Researcher: The starting design is a nanobody against an acylphosphatase from Synergistota.

Target: MTLIRKRFLVMGTVQGVGFRHFAARMAMKFGVTGWVRNLPDGAVEVHAQGEREAMDKMEQWLRKGPSSATVTRLVVLETPLKDGESSFAIRHH

Nanobody: QVQLQESGGGLVQAGGSLRLSCAVSGITVSDANLYWYRQAPGKQRELVAIILNRGTTFYADSAKGRFTISRDNTKNTVYLQMDNLKPEDTAVYYCNALKGIKDYWGQGTQVTVSS

The predicted pose of the binder on its target:
Amino acid sequence: MTLIRKRFLVMGTVQGVGFRHFAARMAMKFGVTGWVRNLPDGAVEVHAQGEREAMDKMEQWLRKGPSSATVTRLVVLETPLKDGESSFAIRHH
Amino acid sequence: QVQLQESGGGLVQAGGSLRLSCAVSGITVSDANLYWYRQAPGKQRELVAIILNRGTTFYADSAKGRFTISRDNTKNTVYLQMDNLKPEDTAVYYCNALKGIKDYWGQGTQVTVSS
Repeated sequence: MTLIRKRFLVMGTVQGVGFRHFAARMAMKFGVTGWVRNLPDGAVEVHAQGEREAMDKMEQWLRKGPSSATVTRLVVLETPLKDGESSFAIRHH
Repeated sequence: QVQLQESGGGLVQAGGSLRLSCAVSGITVSDANLYWYRQAPGKQRELVAIILNRGTTFYADSAKGRFTISRDNTKNTVYLQMDNLKPEDTAVYYCNALKGIKDYWGQGTQVTVSS
């Protein structure tokens, strides 16, 4: 089983709408580790790691977000794997 | 009335540098997310660099360490400094602005890197 890691930038009306909470719930459902935070610019940044199938599901969900959000663009960047990551966290920085 | 106008492209030898400019009118660059994309013939348009409305920057792997996105709010202009250019960087470079749901594109500027 091969892990991949991606960094997502979620643009739109995506802060103040529960996005981080729903992202953490969906990451747990799909078996994806990583973290999510709000950026001061209004975007949501997601780092996610998992098997390809799980990561595809996570990416697909991030393109839509919860019903309370409007996602206007999803930027996908690859990033090096992170050893020993076992959870998905909400960061408040 | 929103216009994005790229300039600064041209022919340059490998290892050389170019600075692309994107003059923006109709919106304020600090109120939008600004992007540089590029498209080589027969290939899909790909992201190069991002500057978010508050100034946070991100780069595609192909651009890291060689390209720098910046902006000048007084001139309402976004820049892409491209150093150590390679033939693989040959493409039309597009400036793109996203403000709310509105998506604006320039007409592109050609960059050609000869070996």

How does it sit?

Modeller: It lies across the target's strands and a neighbouring loop. Numbering each chain sequentially, the binder's CDR2 meets loop residue Asp41 and strand residues including Leu9, Met11 and Val75, while CDR1 and CDR3 converge on target Arg73. All structures and outcomes here are computer predictions, not measurements.

Researcher: What do p.Leu52Ile and p.Gly55Ala do in CDR2?

Modeller: The design ranks far worse. Leu52 rests against target Met11 and Asp41, and Gly55's backbone hydrogen-bonds to Asp41. Extra branching or a methyl may crowd this turn, but the variant has no reliable placement to inspect.

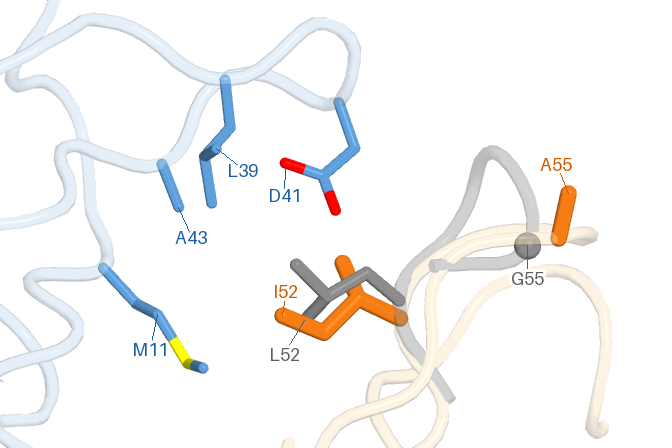
Swaps p.Leu52Ile and p.Gly55Ala near target Met11 and Asp41, with old side chains gray, new ones orange and target residues blue. In every panel, a dashed line is a polar contact in that particular model; the text counts only contacts that most of the models share.

Researcher: And p.Tyr35Trp, p.Asn96Ser and p.Leu98Gly?

Modeller: They are predicted to destabilize the complex greatly. All three original residues touch target Arg73, Asn96 through a hydrogen bond. Reshaping its surroundings may be why the model cannot settle on a pose.

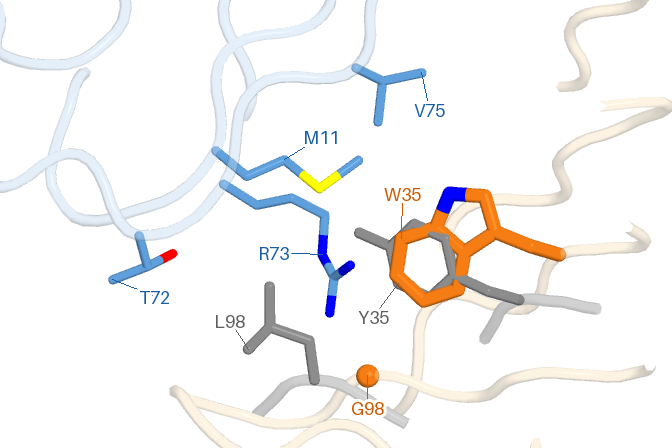
Swaps p.Tyr35Trp and p.Leu98Gly near target Thr72 and Arg73.

Researcher: What about p.Ile50Val with p.Asn53Arg?

Modeller: Binding is far less likely, by the model. Ile50 leans on target Val75, and Asn53 hydrogen-bonds to Asp41's backbone. Valine reaches less far and arginine is much bulkier, but uncertain docking leaves the cause open.

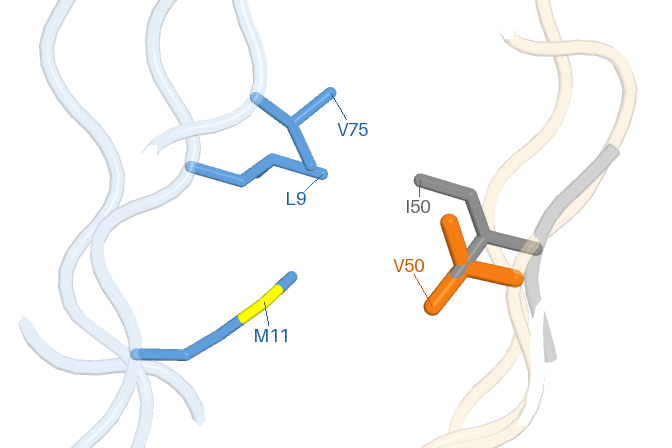
Swap p.Ile50Val near target Leu9, Met11 and Val75.

Researcher: Suppose we take p.Asn53Leu, p.Arg54Asn and p.Gly100Ser?

Modeller: That ranks far worse, with no dependable pose. Asn53 and Arg54 both engage target Asp41, whereas Gly100 only grazes Thr72. Leucine's side chain cannot hydrogen-bond, which may contribute.

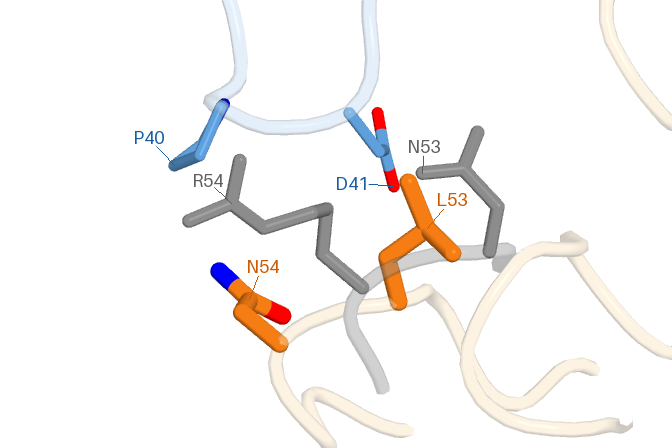
Swaps p.Arg54Asn and p.Asn53Leu beside target Pro40 and Asp41.

Researcher: How do p.Tyr35Lys, p.Ile50Met and p.Thr56Ala fare?

Modeller: Far worse in rank, and the placement is uncertain. The original residues meet target Arg73, Val75 and Asp41, respectively. Lysine could repel Arg73, and alanine lacks threonine's hydrogen-bonding hydroxyl.

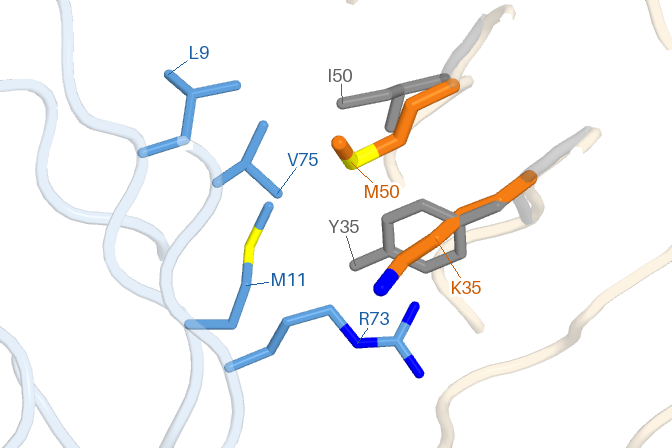
Swaps p.Tyr35Lys and p.Ile50Met laid onto the parent's pose, near target Arg73 and Val75.

Researcher: What happens with p.Arg54Gly and p.Thr56Ser?

Modeller: The design ranks worse. Both positions go from hydrogen-bonding with target Asp41 to merely brushing it. Binder Asn53 loses its bond too, and Leu52 leaves target Met11, suggesting that the whole turn loosens.

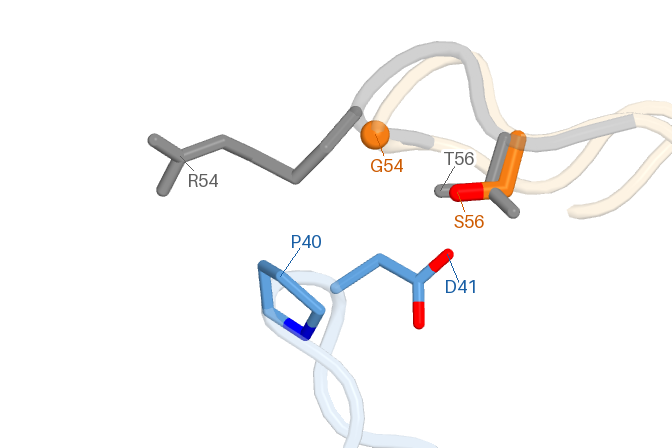
Swaps p.Arg54Gly and p.Thr56Ser beside target Pro40 and Asp41.

Researcher: Consider p.Arg54Asp, p.Asn96Gln and p.Leu98Arg.

Modeller: The model finds binding less likely. The nanobody docks differently: position 54 trades target Asp41 for a salt bridge with Arg73, and Gln96 finds no lasting partner. Arg98 leaves target Arg73 for Glu59 and Val76, but lies near the like charges of Lys6 and Arg63.

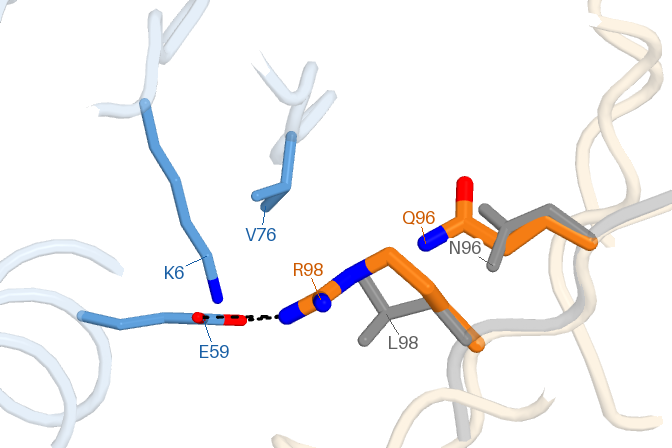
Swaps p.Leu98Arg and p.Asn96Gln near target Lys6, Glu59 and Val76, with the parent laid onto the variant's pose.

Researcher: And p.Leu52Ile together with p.Phe58Met and p.Leu98Gly?

Modeller: A large destabilization is predicted, with no clear pose. Phe58's ring covers target Arg7, Leu9 and Leu39, while the binder's leucines meet Met11, Asp41 and Arg73. Packing is probably disturbed in several places.

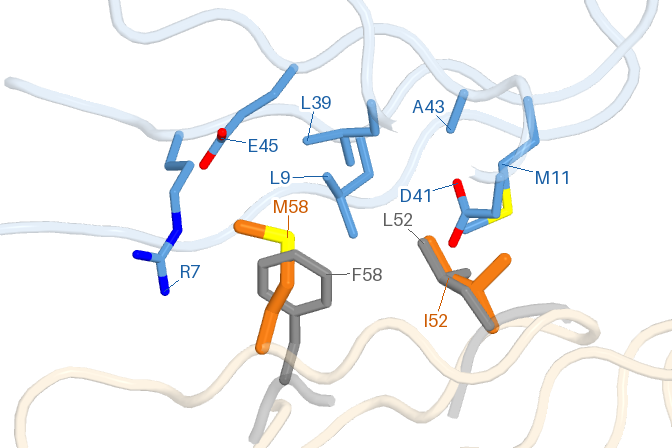
Swaps p.Phe58Met and p.Leu52Ile near target Arg7, Leu9, Met11 and Leu39.

Researcher: What of p.Leu52Phe, p.Thr56Asn and p.Tyr59Phe?

Modeller: They rank far worse. Tyr59 only skims target Leu77, so I suspect the swaps beside target Asp41, where Leu52 nestles and Thr56 hydrogen-bonds. Without a trustworthy pose, that remains a guess.

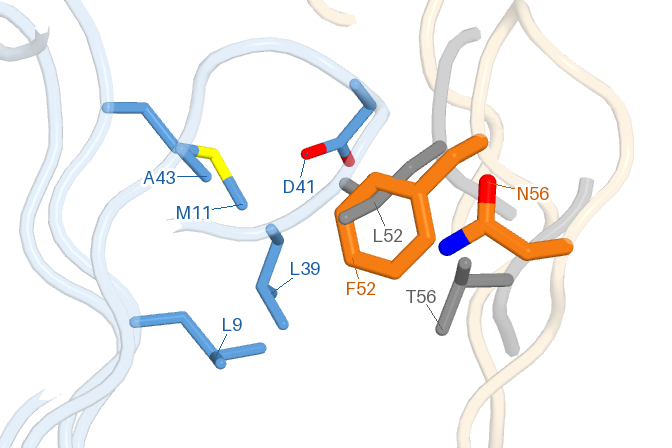
Swaps p.Leu52Phe and p.Thr56Asn near target Met11, Leu39 and Asp41.

Researcher: How about p.Asn33Phe, p.Thr56Ser and p.Leu98Gln?

Modeller: This design ranks far better and becomes the parent sequence. In CDR1, Phe33 lies against target Met11, which asparagine hardly reached. Gln98 keeps the contact with target Arg73 and adds a hydrogen bond to Thr72. Ser56 preserves the bond to Asp41, although Asn53 loses its own. The added nonpolar contact and polar bond plausibly help, but neither is isolated.

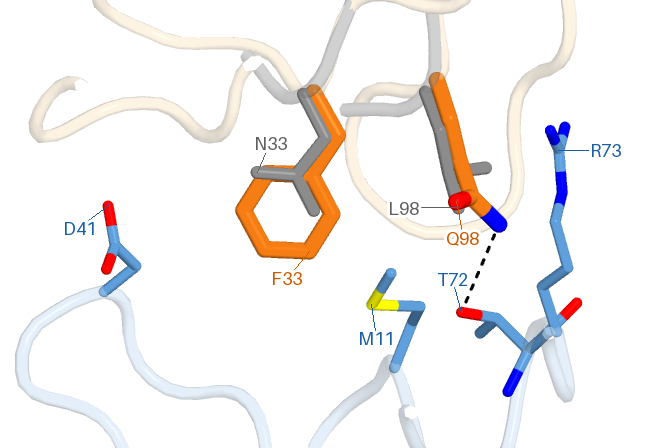
Swaps p.Leu98Gln and p.Asn33Phe near target Met11, Thr72 and Arg73.

Researcher: From there, what do p.Asn53Thr and p.Thr57Ile do?

Modeller: They are predicted to stabilize the complex, and both enter the parent sequence. Where Asn53 only brushed target Asp41, Thr53 hydrogen-bonds with it, involving the backbones of both. Position 57 has no persistent target contact either way, so Thr53 is the likelier contributor.

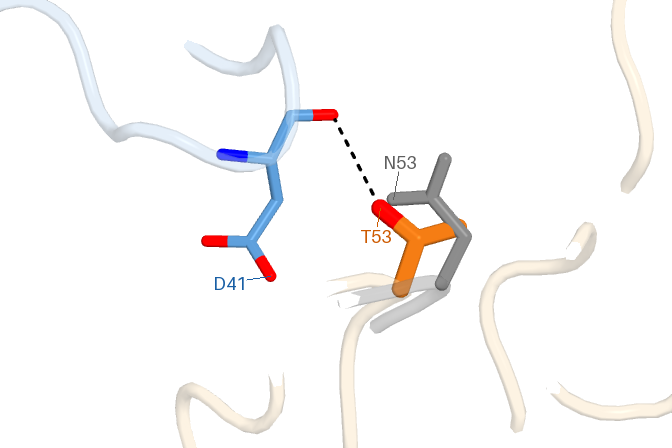
Swap p.Asn53Thr beside target Asp41.

Researcher: Then p.Tyr35Phe, p.Thr53Tyr and p.Arg54His?

Modeller: The result ranks far worse. Phe35 still meets target Met11 and Arg73. Tyr53 loses the bond to Asp41's backbone, and His54 leaves Pro40, yet His54 and Gln98 gain hydrogen bonds. The contacts hardly explain so large a drop.

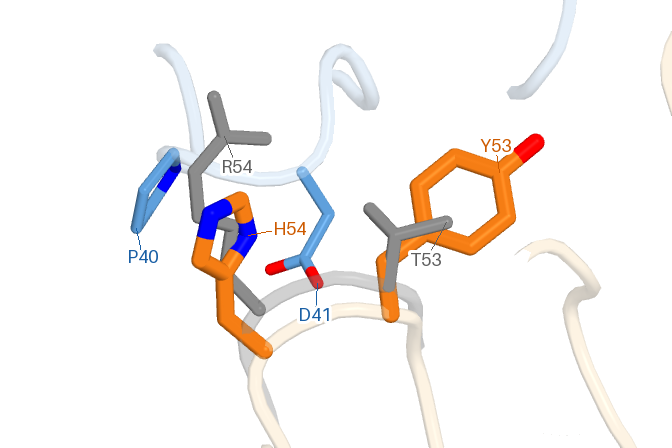
Swaps p.Arg54His and p.Thr53Tyr beside target Pro40 and Asp41.

Researcher: What follows from p.Tyr35His and p.Gln98Ile?

Modeller: Predicted binding is less likely. His35 keeps target Met11 but loses Arg73, and Ile98 trades the hydrogen bond to Thr72 for nonpolar contact. Binder Gly55 and Ser56 also release target Asp41. The added packing apparently cannot compensate.

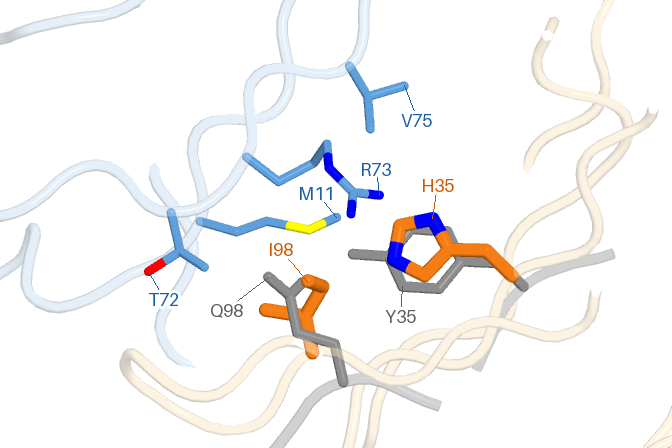
Swaps p.Gln98Ile and p.Tyr35His near target Met11, Thr72 and Arg73.

Researcher: In CDR3, what about p.Asn96Arg, p.Gly100Ser and p.Asp103Asn?

Modeller: The complex is predicted to be greatly destabilized, and docking becomes uncertain. In the parent, Asn96 hydrogen-bonds to target Arg73 and Asp103 forms a salt bridge with it. Removing the negative charge while adding a positive one probably repels that arginine.

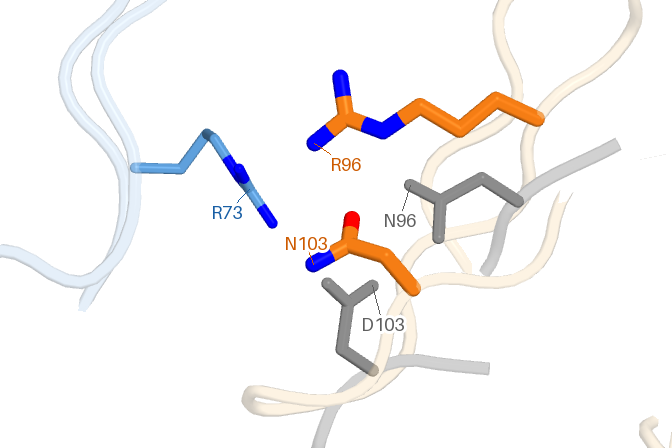
Swaps p.Asn96Arg and p.Asp103Asn beside target Arg73.

Researcher: And p.Thr53Lys, p.Arg54Lys and p.Tyr59Ala?

Modeller: That ranks worse. Lys54 keeps arginine's contacts and position 59 stays peripheral, but Lys53 loses the bond to target Asp41's backbone. Binder Tyr35, Ile50 and Gly55 also lose contacts. Neither lysine forms a salt bridge with Asp41, so fit seems to matter more than charge here.

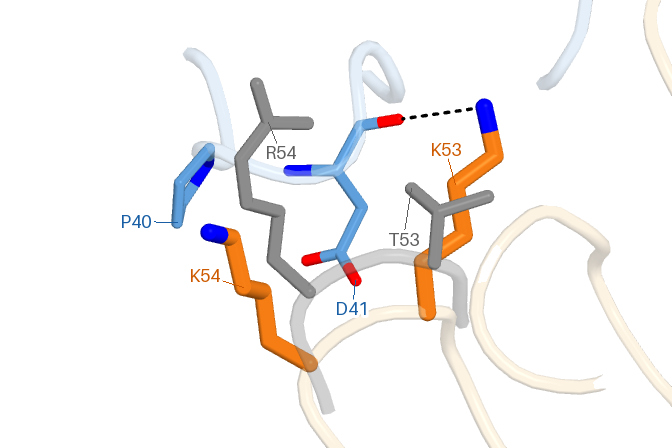
Swaps p.Arg54Lys and p.Thr53Lys beside target Pro40 and Asp41.

Researcher: Take p.Thr53Asn, p.Arg54Lys and p.Asp103Trp.

Modeller: By the model, this design is far less likely to bind. Asn53 gives up threonine's bonds to target Asp41, Lys54 slips off Pro40, and Trp103 scarcely reaches Arg73. Losing the salt bridge probably compounds the looser hold on the loop.

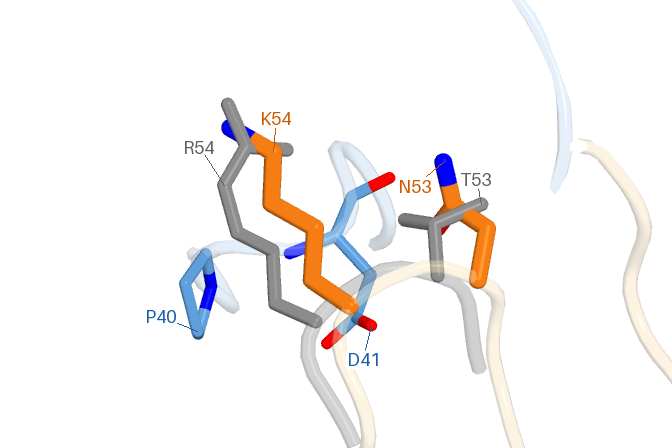
Swaps p.Arg54Lys and p.Thr53Asn beside target Pro40 and Asp41.

Researcher: What do p.Gly55Leu and p.Ser56Glu do?

Modeller: They rank worse. Both positions lose their hydrogen bonds to target Asp41, and Thr53 loses its bond to that residue's backbone. Glu56 gains a salt bridge with target Arg37 but sits near Asp41's negative charge, a likely penalty.

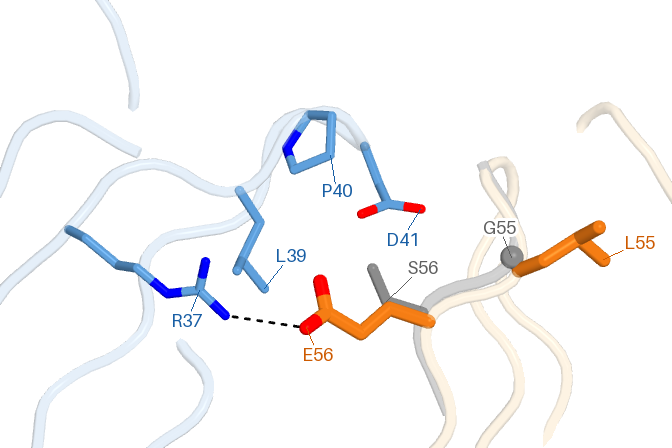
Swaps p.Ser56Glu and p.Gly55Leu near target Arg37 and Asp41.

Researcher: And p.Tyr35Asp with p.Phe58Glu?

Modeller: Strong destabilization is predicted, with no credible pose. Tyr35 lies against target Met11 and Arg73, and Phe58 against Arg7, Leu9 and Leu39. Despite the nearby arginines, acids probably cannot replace the rings' broad nonpolar surfaces.

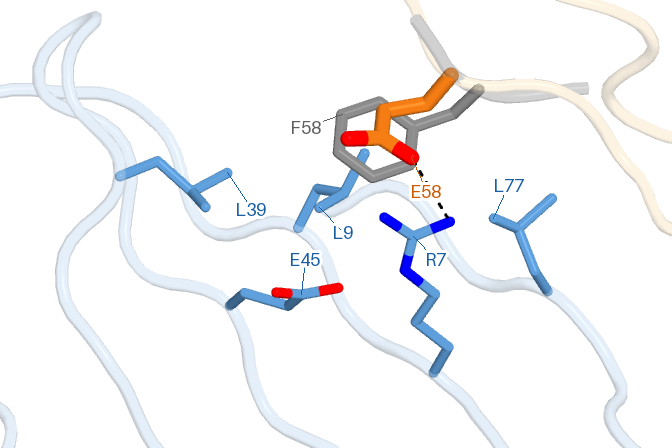
Swap p.Phe58Glu near target Arg7, Leu9 and Leu39.

Researcher: Which design comes out best overall?

Modeller: The one carrying p.Asn33Phe, p.Asn53Thr, p.Thr56Ser, p.Thr57Ile and p.Leu98Gln. It ranks far better than the start, with a confidently predicted interface.

Final sequence: QVQLQESGGGLVQAGGSLRLSCAVSGITVSDAFLYWYRQAPGKQRELVAIILTRGSIFYADSAKGRFTISRDNTKNTVYLQMDNLKPEDTAVYYCNAQKGIKDYWGQGTQVTVSS

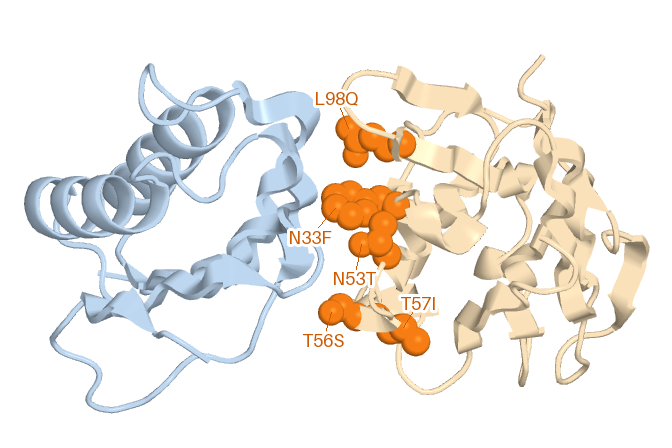
The final complex, with the target pale blue, the binder pale orange and side chains that differ from the start as orange spheres.

Researcher: So what does this target want from a binder?

Modeller: Since the swaps come in groups, individual roles are inferred. Around target Asp41, the predictions favor a compact hydrogen-bonding turn of Thr53, Arg54, Gly55 and Ser56, flanked by Leu52. For target Arg73, they favor a negative charge at binder position 103 and neutral polar partners, Asn96 and framework Tyr37, with Gln98 also bonding to target Thr72.

On the strands, they favor aromatic and nonpolar cover: Phe33 and Tyr35 on target Met11, Ile50 on Val75, and Phe58 over Arg7, Leu9 and Leu39. They disfavor designs that put bulk at binder positions 53 or 55, acid beside target Asp41, positive charge beside Arg73, or charged residues in place of the rings at binder positions 35 and 58.